The target is a Fis family transcriptional regulator from Alteromonadales.

Target sequence: MKMSKICQRLNVKLLAVLAQINEDAKQYDGFTHISHTVQFDCFPSSLLVQCHFSESQQHKVAQDSHVEAKLQKQLHKLLSKKGIVLKNPKTNLNLTGPSEEQIIASPLDNYTQAT

Starting binder sequence: SFLAQLRAIAENRRAYRLNARYRLEKIRRSGSNDEAAIREVLRDERDRLRLNRRTLRRFLREVAQ

A model of the two together, with the target as the first chain:
């Protein structure tokens, strides 16, 4: 099924927001990258952004509720500027936990660069 | 491509399951026995997985046409 022009425009806006979230998250020690999933059939509720941190020292930072809340607020703010309103930002962005729970599978991803 | 779309659907499903586990773990670690919060997480996961299955079925039908 072809992606509609509306979905294409939403995706452009989303990717711009995620690029900024990636830059904002670099300030936190241990941050490595973000990943996301989305299904435009039920957007924005389907959006899930995961902020990844290295396992070692930054495990504490990744579980810090202050960092998670700041990134959730920033995601909400940036999307709102693009006309996209989240109902509950807590559902749309999480920091990944310890590495033993982060790794479910090892997909080959050439597209994992957040840009 | 066919394989790339299948991979994206599977990754989306895996991400929803991981997200639900993290949210439940945080509730458990908080020490609160907040049944309403637990039910909300499970409902969110169920709804997301249902939509993911719908997307997969639609994709497979389009390929089989």
């Amino acid at each position: 099924m072809k992606m509609s022009k509306i979905c294409q425009r939403l995706n452009v806006k989303l990717l711009a927001v995620l690029a900024q979230i990636n830059e904002d998250a670099k300030q936190y020690d241990g941050f490595t990258h973000i990943s996301h999933t989305v299904q435009f059939d039920c957007f924005p509720s389907s959006l899930l952004v995961q902020c990844h941190f290295s396992e070692s020292q930054q495990h504490k930072v990744a579980q810090d509720s202050h960092v998670e809340a700041k990134l959730q607020k920033q995601l909400h703010k940036l999307l709102s500027k693009k006309g996209i309103v989240l109902k509950n930002p807590k559902t749309n962005l999480n920091l990944t936990g310890p590495s033993e729970e982060q790794i479910i599978a090892s997909p080959l991803d050439n597209y994992t660069q957040a840009t | 491509s066919f394989l790339a779309q299948l991979r994206a659907i599977a990754e989306n499903r895996r991400a929803y399951r991981l997200n639900a586990r993290y949210r439940l773990e945080k509730i458990r670690r908080s020490g609160s026995n907040d049944e309403a919060a637990i039910r909300e997480v499970l409902r969110d996961e169920r709804d997301r997985l249902r939509l993911n299955r719908r997307t997969l079925r639609r994709f497979l039908r389009e390929v089989a046409q």

All structures and effects on binding described here are computational predictions, not measurements.

## Variant 1: position 22

The first mutation is Y to N at position 22, in binder helix 1, where Y22 rests against target T96 and hydrogen-bonds to the backbone of G97. Predicted affinity rises, and this variant becomes the current lead. The binder shifts, leaving N22 only grazing target N94 and T96. Removing the bulky ring may let the helix settle more favorably.

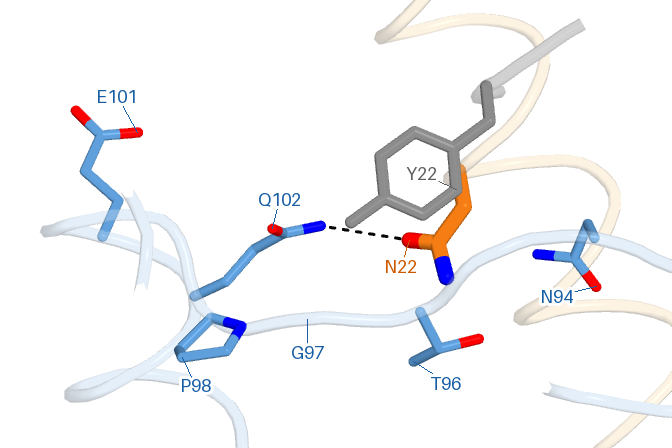
Y to N at position 22 near target N94, T96 and G97, with the old side chain gray, the new one orange and target residues blue. Throughout, dashed lines are the polar contacts of just the one model drawn; the text goes by what most predictions agree on, which may be fewer bonds.

## Variant 2: position 11

E to A at position 11 removes a helix 1 carboxylate that has no stable contact with the target. The variant is a poorer predicted binder than the current lead. A11 also stays unengaged, while binder R48 and T55 gain hydrogen bonds to the target's S46 backbone and Q39, respectively. These contacts do not explain the decline.

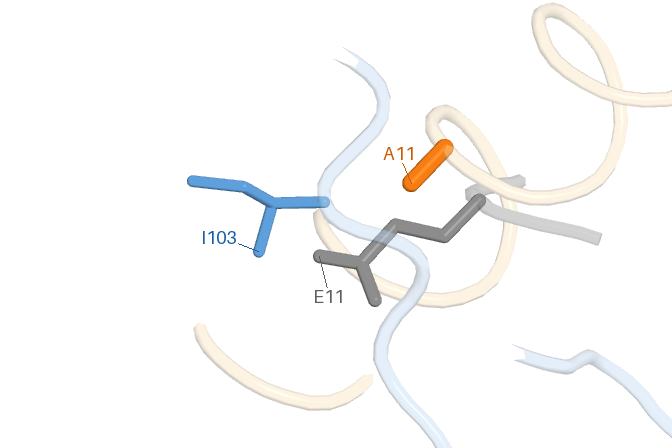
E to A at position 11, with target I103.

## Variant 3: position 23

Binder R23, in helix 1, brushes target K90 and T91. With R to Q at position 23, predicted affinity falls. Q23 makes no lasting contact, suggesting that arginine's reach or charge is useful here.

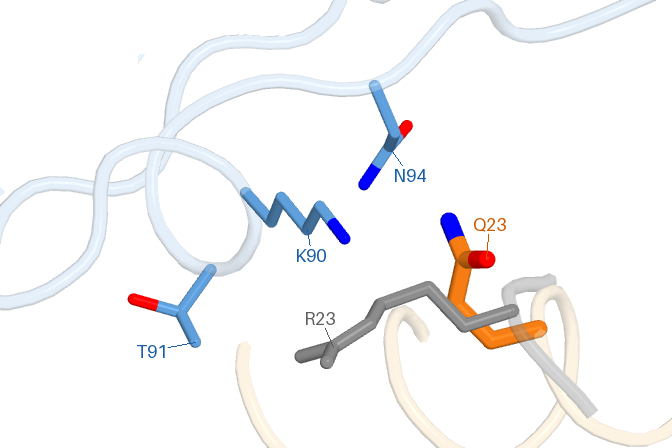
R to Q at position 23, with target K90, T91 and N94.

## Variant 4: positions 22 and 54

This variant combines N to R at position 22 with R to L at position 54, in helix 2. The old contacts are light: N22 with target N94 and T96, and R54 with target C42. Predicted affinity falls sharply. The binder cannot be placed reliably, and neither mutation can be singled out as the cause.

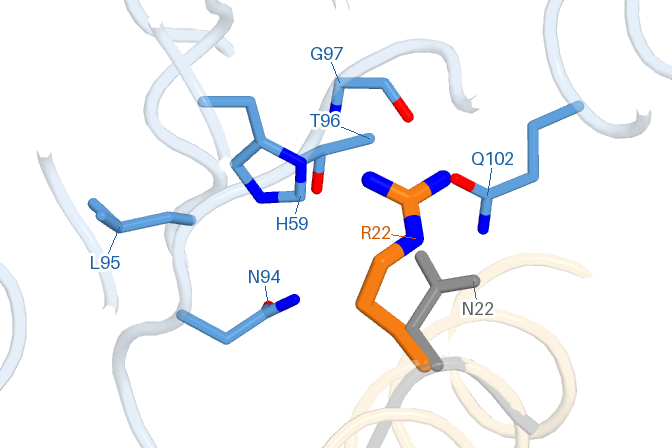
N to R at position 22, overlaid on the earlier pose, with target N94, T96 and G97.

## Variant 5: positions 51 and 58

Helix 2 receives L to F at position 51 and R to N at position 58. L51 lies against target C42, and R58 forms a salt bridge with target D41. The result is a poorer predicted binder. F51 still meets C42 and binder R23 gains contact with target N94, but N58 has no partner. The lost salt bridge is a plausible cause, though the pair leaves the effect of F51 unresolved.

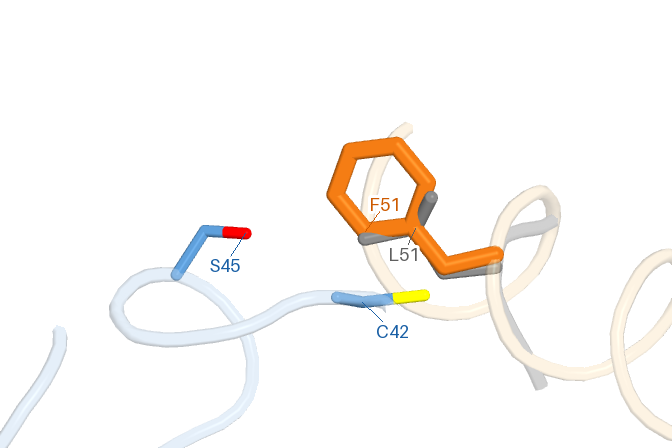
L to F at position 51, with target C42 and S45.

## Variant 6: position 26

K to L at position 26 replaces a helix 1 lysine that leans on target Q63 and forms a salt bridge with E68. Predicted affinity falls steeply, and no dependable pose emerges. Leucine cannot pair with a carboxylate, so losing the link to E68 is the likely reason.

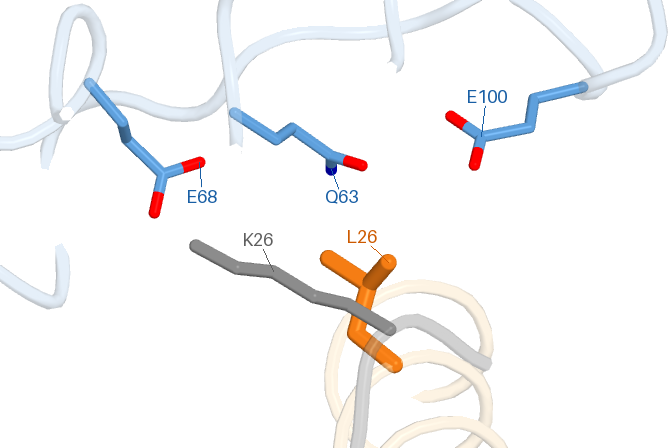
K to L at position 26, with target Q63, E68 and E100.

## Variant 7: positions 12 and 18

Helix 1 carries N to L at position 12 and L to K at position 18. N12 hydrogen-bonds to target T37 and sits against Q39, while L18 skims target Q50. This is a much poorer predicted binder, with an uncertain placement. Leucine's side chain cannot keep the T37 hydrogen bond, but the new charge at position 18 could also contribute.

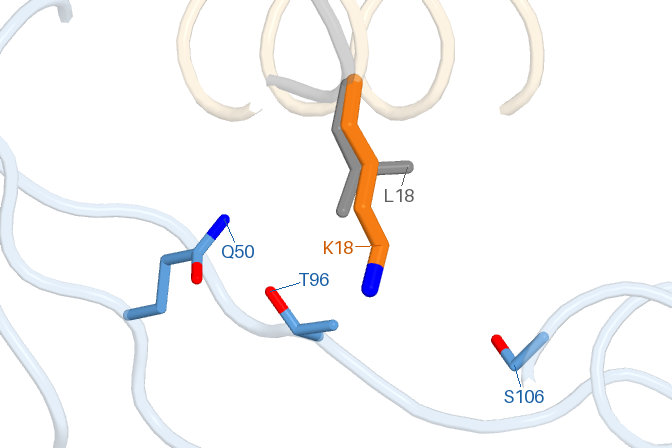
L to K at position 18, overlaid on the earlier pose, with target Q50, T96 and S106.

## Variant 8: position 58

R to H at position 58 changes only the helix 2 residue that forms the salt bridge with target D41. Predicted affinity falls. Shorter and mostly uncharged, H58 holds no stable contact. Like N58 earlier, it suggests that D41 needs a long, positive partner.

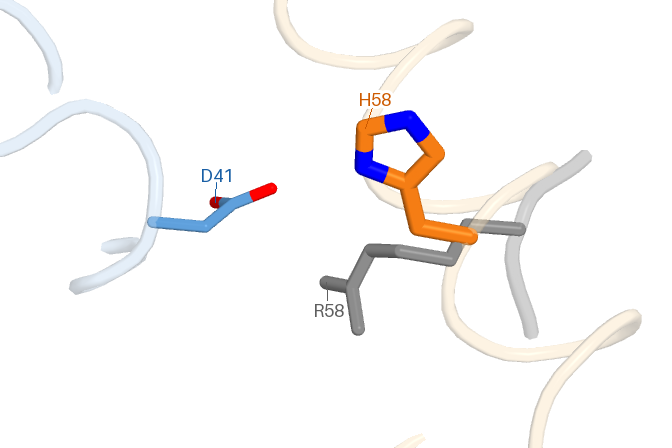
R to H at position 58, with target D41.

## Variant 9: position 12

N to D at position 12 turns the amide that contacts target T37 and Q39 into a similarly sized carboxylate. A large fall in predicted affinity follows, and the binding mode is unresolved. Aspartate adds negative charge and removes a hydrogen-bond donor, either of which may suit this site poorly.

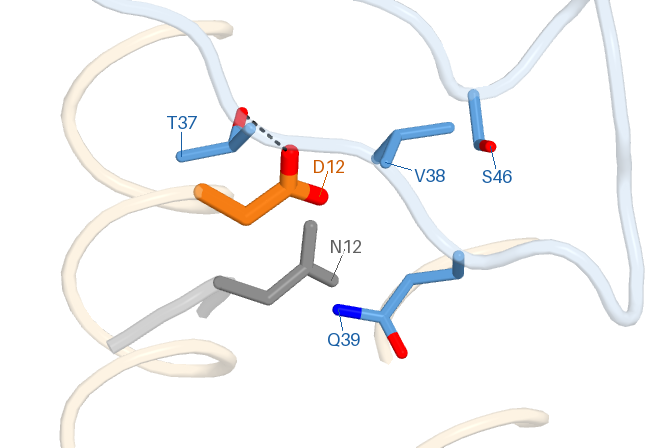
N to D at position 12, with target T37, V38, Q39 and S46.

## Variant 10: position 54

Binder R54 makes only glancing contact with target C42. R to V at position 54 gives a poorer predicted binder. V54 is unengaged, the pose moves, and binder E40 loses its hydrogen bond to target N88. The cost may be indirect, perhaps because branched valine is less suited to a helix.

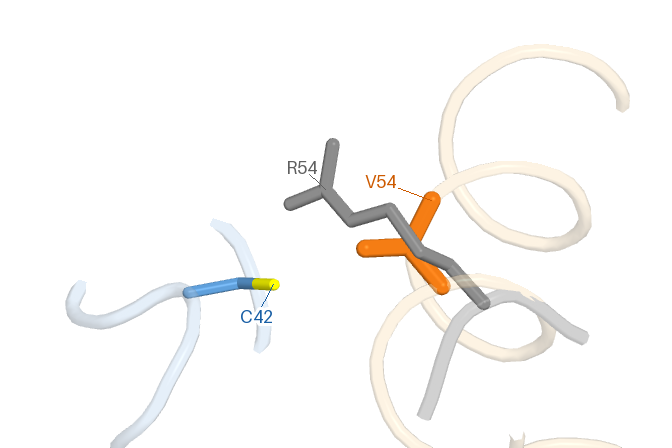
R to V at position 54, with target C42.

## Variant 11: positions 12 and 55

N to D at position 12 returns, now with T to S at position 55 in helix 2. In the current lead, N12 contacts target T37 and Q39, and T55 hydrogen-bonds to target D41. Predicted affinity falls, though less than with D12 alone.

In a shifted pose, D12 hydrogen-bonds to T37 and S55 to Q39. Binder A15 gains contacts with target L48 and N94, and binder L18 with target E100, but binder Y16 and N19 both leave L48. S55 may soften the aspartate penalty by allowing this arrangement.

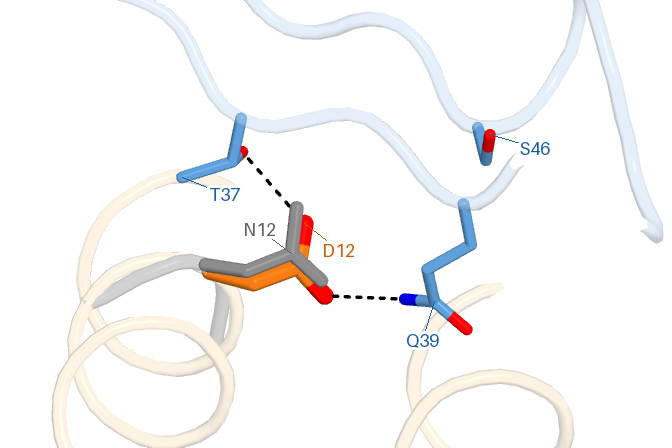
N to D at position 12, with the old binder overlaid on the new pose beside target T37, Q39 and S46.

## Variant 12: position 26

K to H at position 26 puts a ring in place of the lysine that engages target Q63 and E68. The variant is a poorer predicted binder. H26 keeps only a faint contact with Q63. As with leucine, the missing E68 salt bridge probably accounts for the loss.

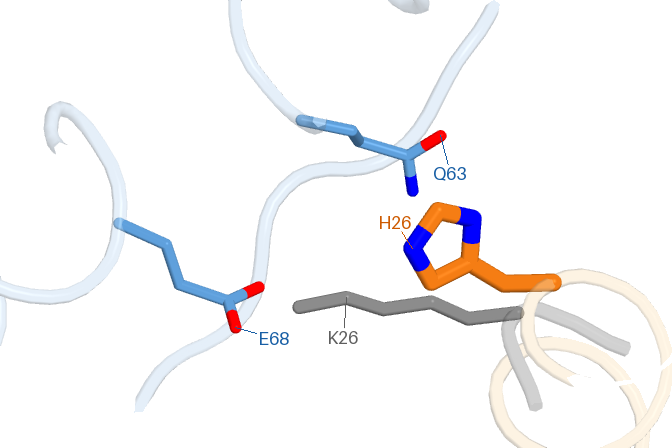
K to H at position 26, with target Q63 and E68.

## Variant 13: position 23

R to D at position 23 reverses the charge of a side chain lightly touching target K90 and T91. Predicted affinity falls far below that of the current lead, and no pose can be trusted. Repulsion from K90 could explain why aspartate fares worse than neutral glutamine.

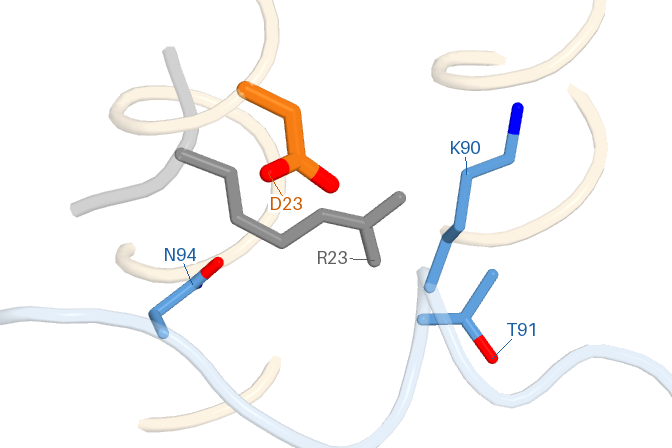
R to D at position 23, with target K90, T91 and N94.

## Variant 14: positions 12 and 35

N to H at position 12 accompanies E to P at position 35. N12 engages target T37 and Q39, whereas E35, in helix 2, has no regular target partner. Predicted affinity rises, and both mutations join N22 in the current lead.

H12 fits against target V38, Q39 and S106, hydrogen-bonding to S106 and the V38 backbone. P35 remains unengaged. Histidine's broader contact is a plausible reason, but an effect of proline on the binder's fold cannot be excluded.

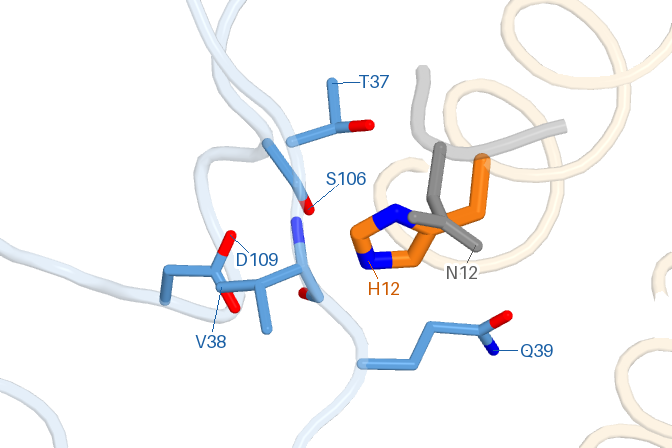
N to H at position 12, with target T37, V38, Q39 and S106.

## Variant 15: position 19

N to G at position 19 removes a helix 1 side chain that rests on target L48, at a residue that also hydrogen-bonds to target N94. The variant is a far poorer predicted binder and has no reliable pose. Glycine probably both leaves a gap at the interface and loosens the helix.

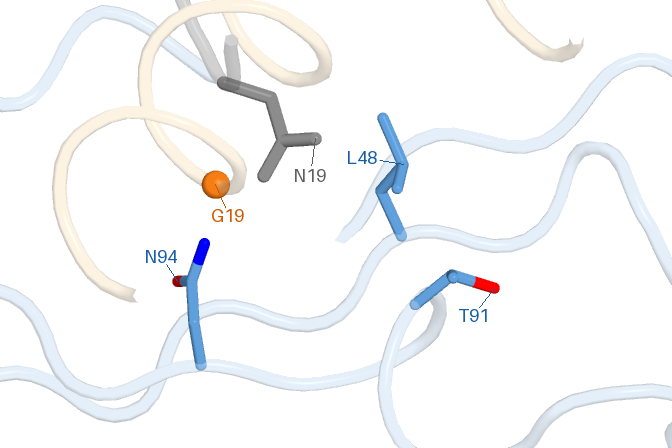
N to G at position 19, with target L48, T91 and N94.

## Variant 16: position 16

Binder Y16, in helix 1, hydrogen-bonds to target Q39 and lies against both Q39 and L48. With Y to I at position 16, predicted affinity rises substantially, and the mutation enters the current lead.

I16 keeps only the L48 contact, and the binder repositions. Binder H12 leaves target V38 for T37, S46 and L48, while binder A15 loses target I103. The compact hydrophobic side chain appears to suit L48 and may give H12 room to approach it.

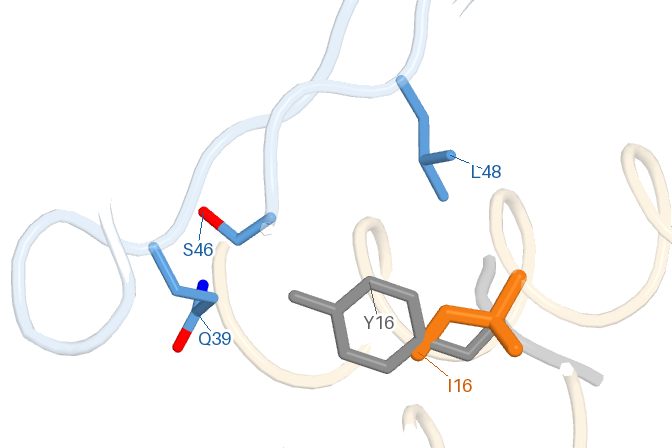
Y to I at position 16, with target Q39, S46 and L48.

## Variant 17: position 18

L to R at position 18 replaces a helix 1 leucine now touching target Q50 and E100. Predicted affinity is essentially unchanged, so L18 stays. R18 adds a hydrogen bond to Q50 but gives up E100, and binder A15 and N22 lose contact with target L48 and E100, respectively. The gain and losses may cancel.

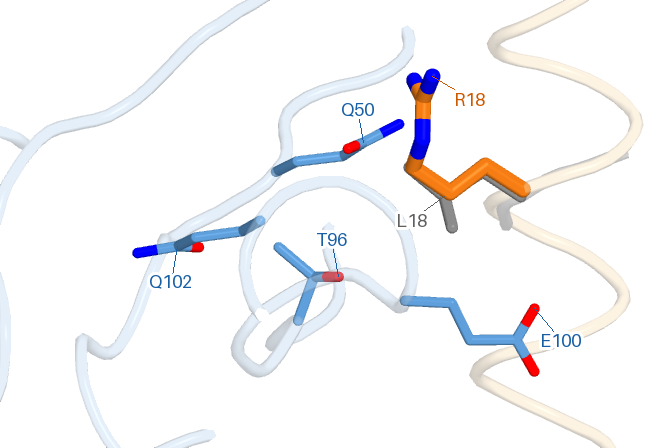
L to R at position 18, with target Q50, T96 and E100.

## Variant 18: position 29

R to E at position 29 reverses a charge in helix 1, where R29 lies along target K60 and hydrogen-bonds to Q63. Predicted affinity holds about level, and the current lead is retained. E29 finds no stable partner, and binder N22 loses target E100, suggesting that these contacts contribute little.

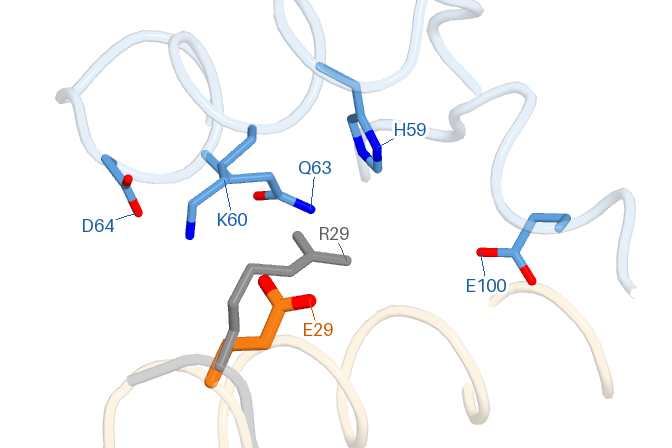
R to E at position 29, with target K60, Q63 and D64.

## Overall best design

Variant 16 ranks highest and is a far better predicted binder than the start. It carries N to H at position 12, Y to I at position 16, Y to N at position 22 and E to P at position 35, and its interface is modelled with confidence.

Final binder sequence: SFLAQLRAIAEHRRAIRLNARNRLEKIRRSGSNDPAAIREVLRDERDRLRLNRRTLRRFLREVAQ

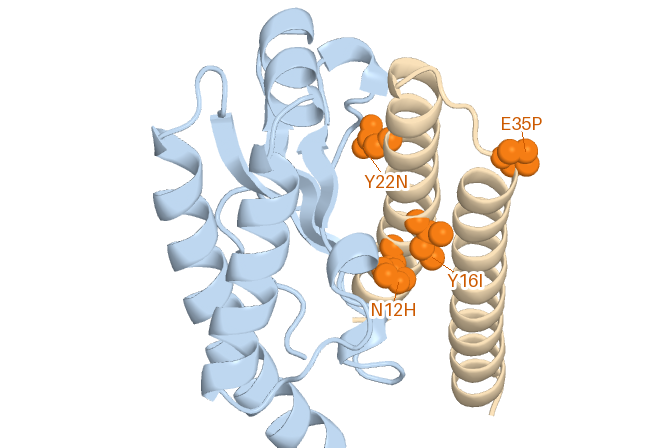
The final complex, with the target pale blue, the binder pale orange and side chains that differ from the start as orange spheres.

## What the predictions favor

The predictions favor a first helix that gathers H12, A15, I16 and N19 around target L48. Position 16 does better with compact, hydrophobic isoleucine than with tyrosine. Positions 12 and 19 appear to need residues that both fill space and hydrogen-bond, H12 to target T37 and N19 to target T91 and N94, although H12 is never separated from P35. At position 22, small, polar asparagine is preferred to tyrosine and ultimately bonds to target Q50 and T96.

Around this center, long positive side chains are favored opposite the target's carboxylates: binder K26 with E68, and binder R58 with D41. Arginine also fares best at positions 23 and 54, despite sparse contacts. Binder R48, L51 and T55 complete the helix 2 interface, but none is tested alone. Positions 18 and 29 each tolerate a charged replacement.

The predictions argue against breaking either salt bridge, placing aspartate at position 12 or 23, or putting glycine at position 19. Replacing binder E11 with alanine is also disfavored, so a residue without stable target contacts is not automatically free to change.